Antibody variants against a basic helical surface of a Providencia protein

The site on this target, a putative DNA-binding phage-related protein from Providencia, was mostly helical and rich in lysine and arginine, with a tyrosine and a few aliphatic residues among them. Long, charged side chains are flexible and well hydrated, so the problem for an antibody Fv was to repay the cost of burying them. Every structure and binding effect described here was inferred by computation, and none was measured.

Target sequence: MKNDDLALVSLADLKAELLQDNEVQQRYLELQVRKALIYDLKSARIAKKLTQSQVADRMHTQKQNVSRLEQGEFDPKLGTLLKYAEAVGGRITVDFSQK

Starting Fv: VH: QVQLVQSGAEVKKPGASVKVSCKASGYTFTSTDMNWMRQAPGQGLEWMGWIKTFSGSSTYADKFQGRVTFTLDTSISTAYMELSRLRSDDTAVYYCARVAIDDDTFRVYWGQGTLVTVSS VL: DVVMTQSPLSLPVTLGQPASISCRSSQSLGPPGYPIALHWYLQKPGQSPQLLIYLVSNRASGVPDRFSGSGSGTDFTLKISRVEAEDVGVYYCMQDDLGLWTFGQGTKLEIK

Backbone model:
Amino acid sequence: MKNDDLALVSLADLKAELLQDNEVQQRYLELQVRKALIYDLKSARIAKKLTQSQVADRMHTQKQNVSRLEQGEFDPKLGTLLKYAEAVGGRITVDFSQK
Amino acid sequence: QVQLVQSGAEVKKPGASVKVSCKASGYTFTSTDMNWMRQAPGQGLEWMGWIKTFSGSSTYADKFQGRVTFTLDTSISTAYMELSRLRSDDTAVYYCARVAIDDDTFRVYWGQGTLVTVSS
Amino acid sequence: DVVMTQSPLSLPVTLGQPASISCRSSQSLGPPGYPIALHWYLQKPGQSPQLLIYLVSNRASGVPDRFSGSGSGTDFTLKISRVEAEDVGVYYCMQDDLGLWTFGQGTKLEIK
């Protein structure tokens, strides 16, 4: 007789089910937006030919804090992001033109 | 160790298109821009533009606007350059390159180059 | 829109003698308070370009101290204090400060 009524949940099936959860999906989207912002800040640093230490000096912080920020693995304070943007000759603004 | 490995040489006829690949290894592919250059035989280096590897947004040099497209496949850490409506003066070696400015180091990594020959 | 002009375009040099290459930009490089994004590359025969000097005067990793760079404003210079056989190739100045990359025409260094 068949015993195929017992089903194994694959890792892929479990991941797909979790991503259907609205709170999980919202957190994932917020992470992607944060990573995109950090990429642009790092791109600006490289375009200005600044080292992480030089940005840290302009921000009045340690190089390790700039390195950790650029890794994109935590949610930084807004003030930190504003200081970084200023250090690389930019500013952060809100664009309402698309909504 | 950071490497940029490009696809092999191509021979094309005028009017065709070519797509050159640049596979990255040894760093987080989506963390910095990728630049594209070319060099015609016996000539100097010419910048074609760059692509943001996280978003896919591109900037093209004016000379190539409308004929060149940069694309990515982030699942295999690969950037692509496609040049359309090829002419004989598009015969060149095509390069990808990445700028890395970390800590106290400044480095530029170049691919080995891809020869594209356009002949009738 | 920036034009980078090198001179000379051909540079035959006797082994062991000094060499000097000039690079001029059509516009002043570098916003105030930022490093000047003027670099020098060497392309040896059959190879990809390699960075020699970055930000006007800094030697890239592994570059011998016989190579030096200097300059400001629109005028920049690469110097080789004693040319060696391995220095043969084409030297390019390049700027990447103004939203695009612009190379000089190249200076071909040959041993005479």

Numbering is sequential along each chain and follows no antibody scheme. In the starting model, heavy CDR1 and CDR2 surrounded target Tyr39, heavy CDR3 lay over target Arg45 and Ile46, and the light chain gathered around target Lys48, Lys49 and Leu50.

In round 1, the variant with light His39→Tyr and light Asp96→Phe showed a large predicted loss in affinity. Light Asp96 had formed a salt bridge with target Lys49, which light His39 only grazed. The variant could not be placed reliably. Crowding a lysine with aromatic rings while removing its counter-charge was a plausible cause, though the changes were not separated. The starting Fv remained the working design.

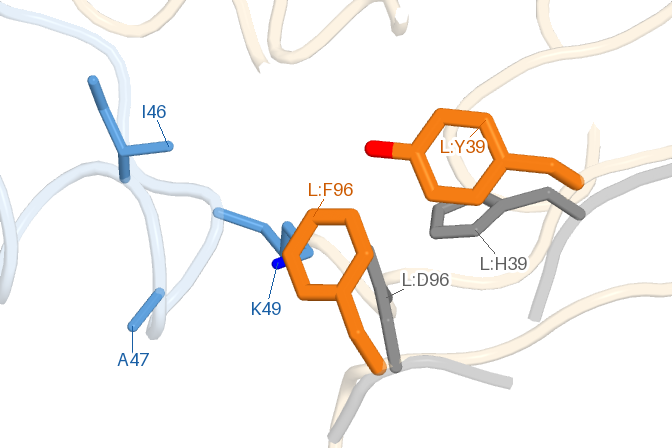
Light Asp96→Phe and His39→Tyr, laid onto the earlier pose near target Ile46, Ala47 and Lys49, with old side chains gray, new ones orange and target residues blue. Here and below, any dashes link polar atoms that lie close in one sampled model; the text follows the consensus of the predictions, so the two can differ.

Round 2 paired heavy Ser55→Tyr with light Tyr34→Leu, and the prediction read as a gain in affinity. The serine had made no steady contact, whereas heavy Tyr55 lay against target Ala36, Tyr39 and Asp40 and hydrogen-bonded to Asp40, which lost its salt bridge to heavy Lys52. Light Leu34 still met target Lys48 and Leu50 but gave up Val88 and a hydrogen bond to the Gly89 backbone. The new tyrosine's ring and hydroxyl may have outweighed those losses. Both changes were carried forward.

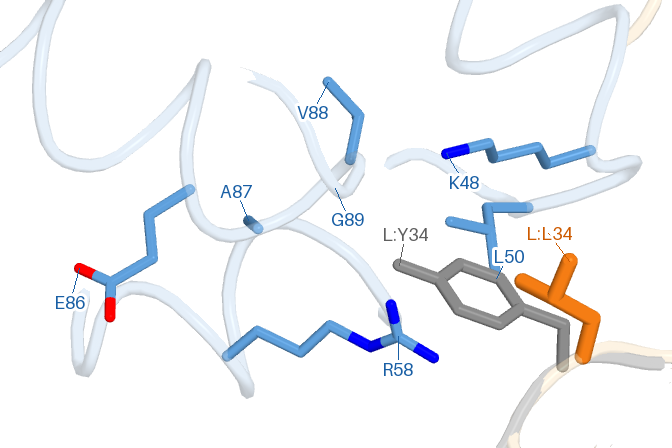
Light Tyr34→Leu, with target Lys48, Leu50, Val88 and Gly89.

In round 3, heavy Phe54→Ala with light Gly99→Asn left predicted affinity severely compromised. The phenyl ring had covered target Lys35, Ala36 and Tyr39, while the glycine had only brushed target Ala47 and Lys49. No dependable pose emerged. A methyl group probably could not fill the ring's place on the helix, although the added bulk of asparagine may also have mattered. Neither change was kept.

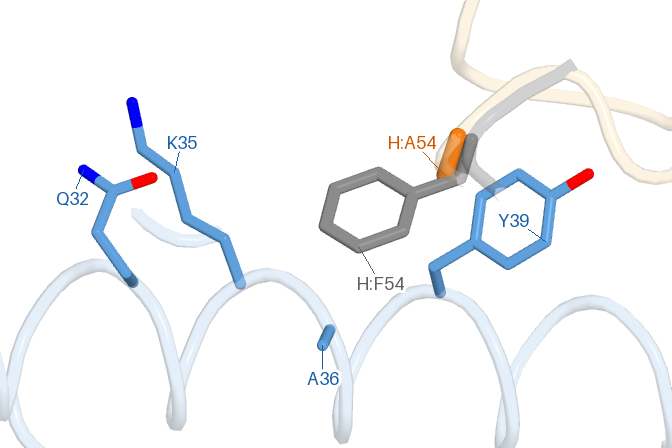
Heavy Phe54→Ala, with target Gln32, Lys35, Ala36 and Tyr39.

For heavy Asp33→Gln, alone in round 4, the model expected binding to rise. The aspartate had hydrogen-bonded to target Tyr39, which the glutamine hardly touched, but heavy Tyr55 gained a hydrogen bond to the backbone of target Ala36. The contacts of the changed residue did not explain the gain, which may have come from the neighbouring loop settling differently. Heavy Gln33 joined the working design.

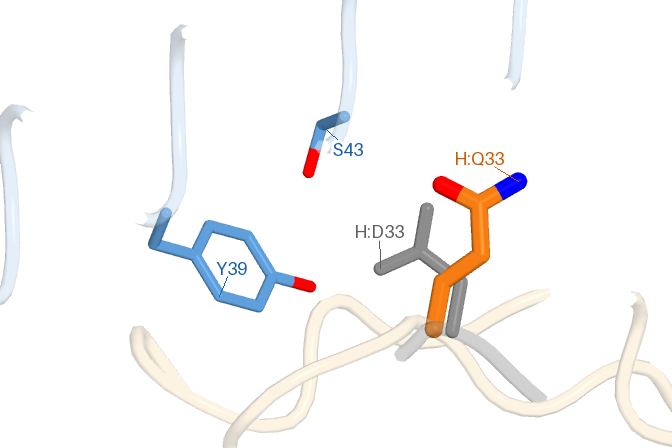
Heavy Asp33→Gln, with target Tyr39 and Ser43.

Swapped into the working design in round 5, heavy Ser31→Trp and heavy Ile101→Thr greatly impaired modelled binding. The tryptophan reached target Lys35, Ile38 and Tyr39, where the serine had made little contact. The threonine hydrogen-bonded to target Arg45 but lacked the isoleucine's packing against target Ile46, Lys49 and Thr51. Heavy Val99 also left target Ile46, and heavy Thr53 lost its backbone bond to target Tyr39. New contacts from heavy Thr32 and Asp104 apparently could not compensate, and the pair was dropped.

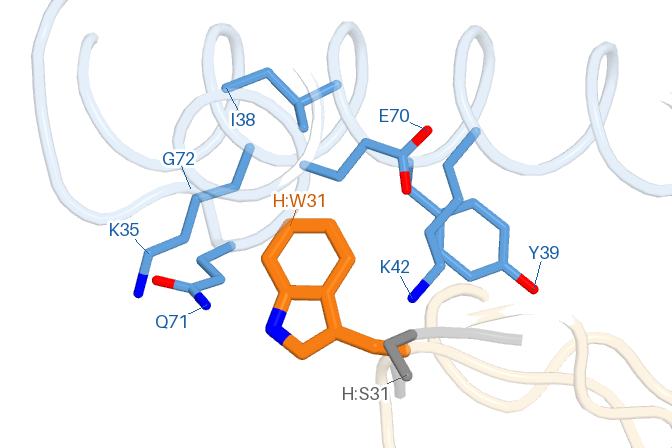
Heavy Ser31→Trp, with target Lys35, Ile38, Tyr39 and Lys42.

The round 6 variant, heavy Thr53→Gln with heavy Ile101→Arg, underperformed the working design by a wide margin in predicted binding. The Fv took a different pose, in which the arginine paired with target Glu17, outside the original site, and heavy position 53 no longer held target Tyr39. A cation probably sat poorly where isoleucine had lain beside target Arg45 and Lys49, though the glutamine may have shared the blame. Both changes were discarded.

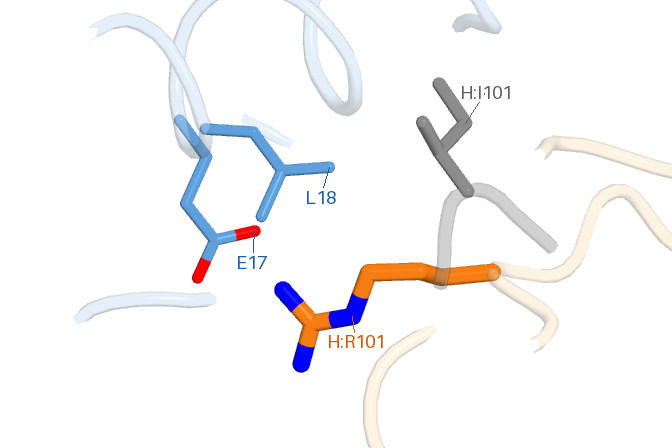
Heavy Ile101→Arg, with the old binder laid onto the new pose near target Glu17 and Leu18.

In round 7, heavy Lys52→Val produced a large computed loss in affinity. The lysine had rested against target Tyr39, and without it the model found no trustworthy placement. Its salt bridge to target Asp40 had already gone in round 2, which suggested that its value lay in a long side chain reaching the ring, something short, branched valine would struggle to do. The lysine stayed.

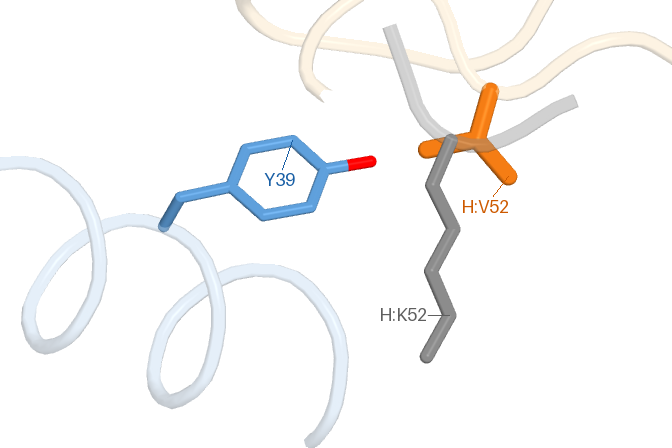
Heavy Lys52→Val, with target Tyr39.

Round 8 combined heavy Phe54→Pro with light Asp96→Gly, and the prediction pointed to a steep loss in affinity. The changes removed both the ring over target Lys35, Ala36 and Tyr39 and the carboxylate paired with target Lys49, and the pose became uncertain. Proline and glycine also alter backbone flexibility, so either loop could have changed shape. The working design stood.

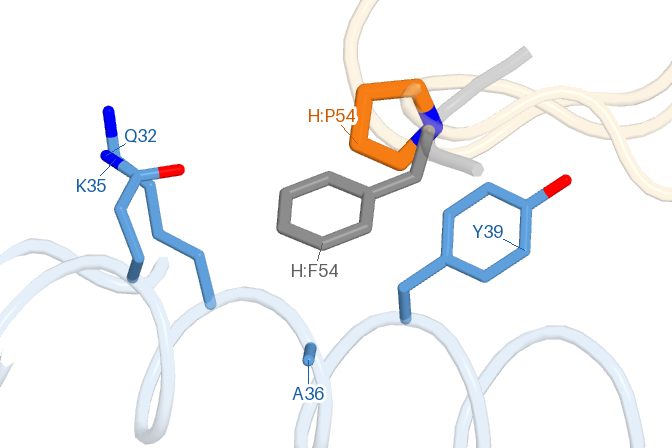
Heavy Phe54→Pro, laid onto the earlier pose near target Lys35, Ala36 and Tyr39.

With light Leu34→Lys and light Ala37→Pro in round 9, predicted affinity was compromised. The leucine had leaned on target Lys48 and the alanine on target Lys49, but neither replacement held a steady contact, and light Pro35 also came away from Lys49. Charge repulsion at the new lysine or distortion of the loop by proline could each have accounted for this. The pair was set aside.

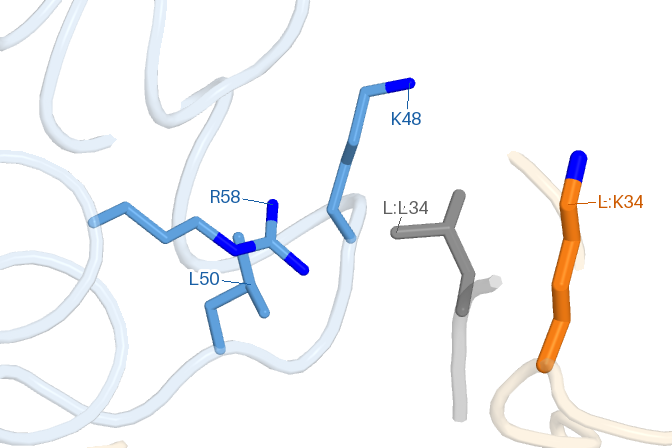
Light Leu34→Lys, with target Lys48, Leu50 and Arg58.

For heavy Phe54→Asn and heavy Tyr55→Pro in round 10, the model expected binding to fall sharply. Together the rings had covered target Lys35, Ala36, Tyr39 and Asp40, with the tyrosine hydrogen-bonding to Ala36 and Asp40. The variant had no reliable pose, probably because a small amide and a proline offered too little surface to that helix face. It was not retained.

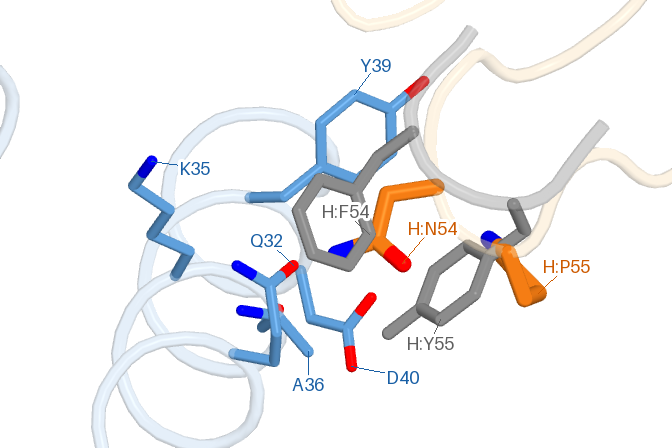
Heavy Phe54→Asn and Tyr55→Pro, laid onto the earlier pose near target Lys35, Ala36, Tyr39 and Asp40.

Introduced in round 11, heavy Phe54→Asp and heavy Tyr55→Gln severely impaired predicted binding. The same aromatic contacts were given up, and again the Fv could not be placed with confidence. No proline was involved here, which strengthened the inference that the rings themselves mattered. Even with target Lys35 nearby, an acid and an amide were no substitute, and both rings stayed.

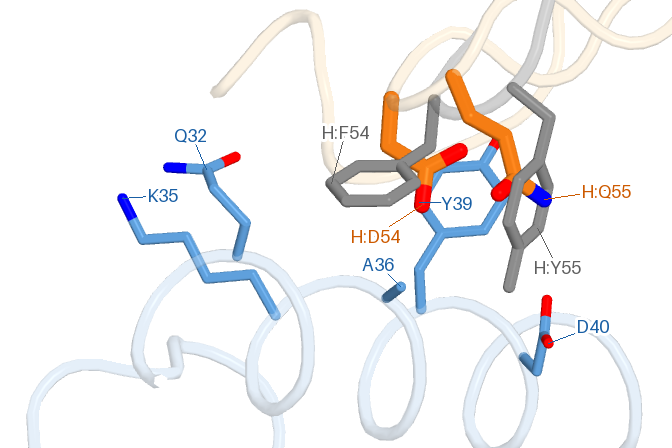
Heavy Phe54→Asp and Tyr55→Gln, with target Lys35, Ala36, Tyr39 and Asp40.

The round 12 variant, heavy Asp102→Glu with light Pro35→Leu, fell far short of the working design in computed binding. The aspartate had bridged to target Lys42 and Arg45, despite lying near target Glu70, and the proline had sat against target Lys49 and Leu50. No convincing pose remained. Glutamate preserved the charge, so its extra length or the loss of proline's rigidity seemed the likelier problem. Neither change went forward.

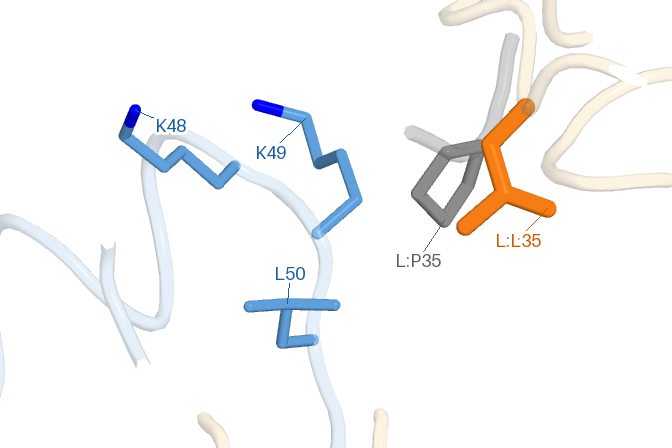
Light Pro35→Leu, laid onto the earlier pose near target Lys48, Lys49 and Leu50.

In round 13, heavy Thr32→Asn with light Leu34→Asp gave essentially no change in predicted affinity. The asparagine settled against target Ile46, which the threonine had only skimmed. The aspartate exchanged nonpolar contact with target Lys48 for salt bridges to Lys48 and Arg58, while heavy Asp102 lost both its bridge to target Arg45 and its closeness to target Glu70. These effects may have cancelled, and exposed salt bridges often barely repay the water they displace. The working design was unchanged.

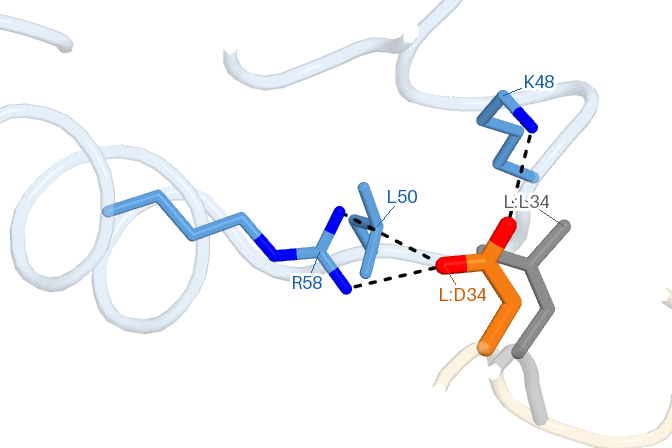
Light Leu34→Asp, with target Lys48, Leu50 and Arg58.

Round 14 brought light Pro31→Arg and light Leu34→Tyr, and the modelled result was a gain in affinity. Tyrosine, the starting residue there, kept contact with target Lys48 and recovered Leu50 and the hydrogen bond to the Gly89 backbone. The arginine lay along target Lys48, presumably through its hydrocarbon stem, where the proline had made no lasting contact. Credit could not be divided between them, and both entered the working design.

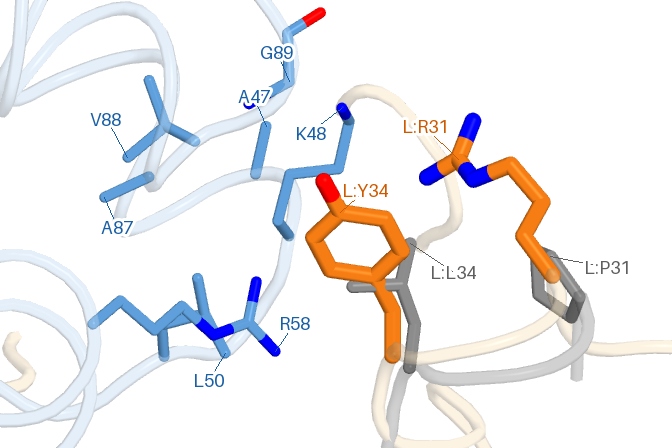
Light Leu34→Tyr and Pro31→Arg, with target Lys48, Leu50, Val88 and Gly89.

In round 15, heavy Phe54→Leu with light Leu29→Arg reduced predicted affinity. Heavy Leu54 retained target Ala36 and Tyr39 but no longer reached Lys35, and light position 29 had no steady contact before or after. Heavy Phe106 and light Asp96 gained packing with target Lys49, as did light Leu98 with target Ala47. Leucine seemed only a partial stand-in for the ring, although the arginine could have acted indirectly. Neither was adopted.

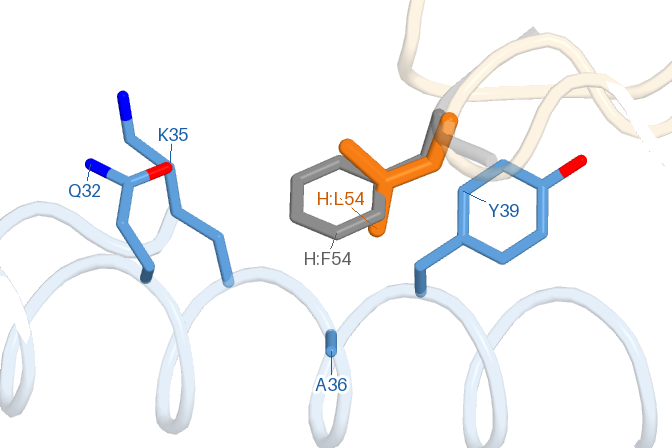
Heavy Phe54→Leu, with target Gln32, Lys35, Ala36 and Tyr39.

For heavy Thr30→Asp and heavy Gln33→Asp in round 16, the model expected binding to hold. Heavy position 30 only grazed target Tyr39 in either form, while heavy Asp33 regained its hydrogen bond to that residue. The contacts did not explain why reversing round 4 carried no apparent cost, but the accompanying change and the light chain both differed. The working design kept heavy Thr30 and Gln33.

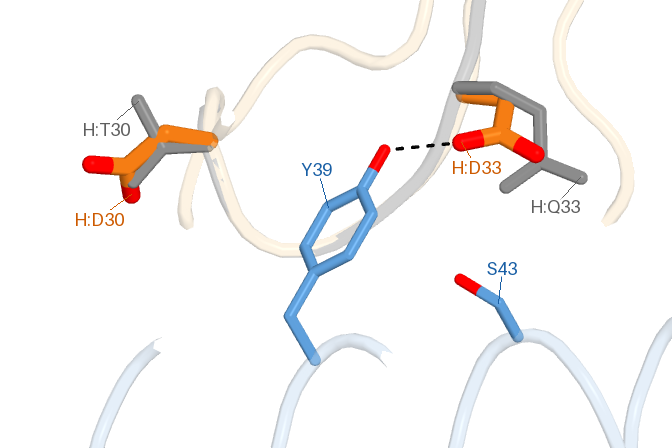
Heavy Gln33→Asp and Thr30→Asp, with target Tyr39 and Ser43.

Placed in the working design in round 17, heavy Phe54→Trp and light Leu98→Ile impaired predicted binding. The tryptophan kept target Ala36 and Tyr39, reached Asp40 and Ser43, and hydrogen-bonded to Asp40 and the Ala36 backbone, but it left Lys35. Heavy Lys52 traded target Tyr39 for a salt bridge to Asp40, while heavy Thr53 and Tyr55 lost their bonds to target Tyr39 and Ala36, respectively. Light position 98 lost a faint touch on target Ala47. Despite added packing by heavy Ser31 and Phe106, the larger ring may have cost its neighbours more than it contributed, and the pair was rejected.

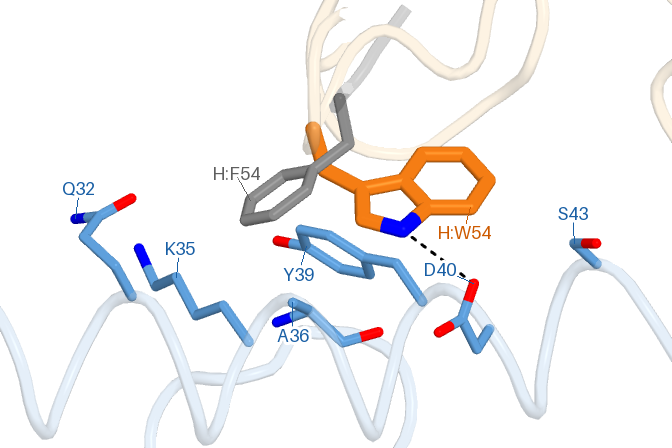
Heavy Phe54→Trp, with target Lys35, Ala36, Tyr39, Asp40 and Ser43.

The best design overall was that of round 14, which differed from the start by heavy Asp33→Gln, heavy Ser55→Tyr and light Pro31→Arg. It was predicted to bind far better than the start, with a confidently modelled interface.

Final Fv: VH: QVQLVQSGAEVKKPGASVKVSCKASGYTFTSTQMNWMRQAPGQGLEWMGWIKTFYGSSTYADKFQGRVTFTLDTSISTAYMELSRLRSDDTAVYYCARVAIDDDTFRVYWGQGTLVTVSS VL: DVVMTQSPLSLPVTLGQPASISCRSSQSLGRPGYPIALHWYLQKPGQSPQLLIYLVSNRASGVPDRFSGSGSGTDFTLKISRVEAEDVGVYYCMQDDLGLWTFGQGTKLEIK

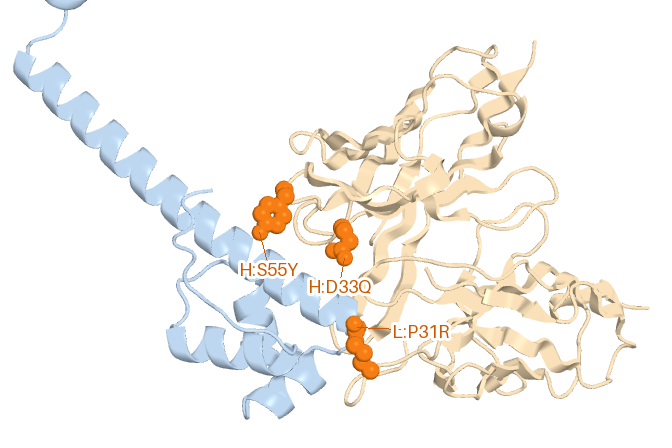
The whole final complex, with the target pale blue, the binder pale orange and side chains that differ from the start as orange spheres.

Around target Tyr39, the predictions favored a long lysine at heavy 52, a backbone hydrogen bond from heavy 53, phenylalanine at heavy 54 and a hydrogen-bonding tyrosine at heavy 55. Further along, they favored aliphatic heavy Val99 and Ile101 over target Ile46, heavy Asp104 against target Thr51 and Ser53, and short acids at heavy 102 and light 96 facing target Lys42 and Lys49, respectively. Light Arg31, Tyr34, Pro35 and Ala37 covered target Lys48 to Leu50. Heavy 33 and light 34 appeared to allow some latitude.

The predictions disfavored valine at heavy 52, every variant that replaced heavy Phe54 or light Asp96, polar residues at heavy 101 and every variant with a new proline. Of these, only the valine was tested alone, so the rest remained inferences from paired changes. New salt bridges and bigger rings did not reliably raise predicted affinity, particularly when existing packing was lost along the way.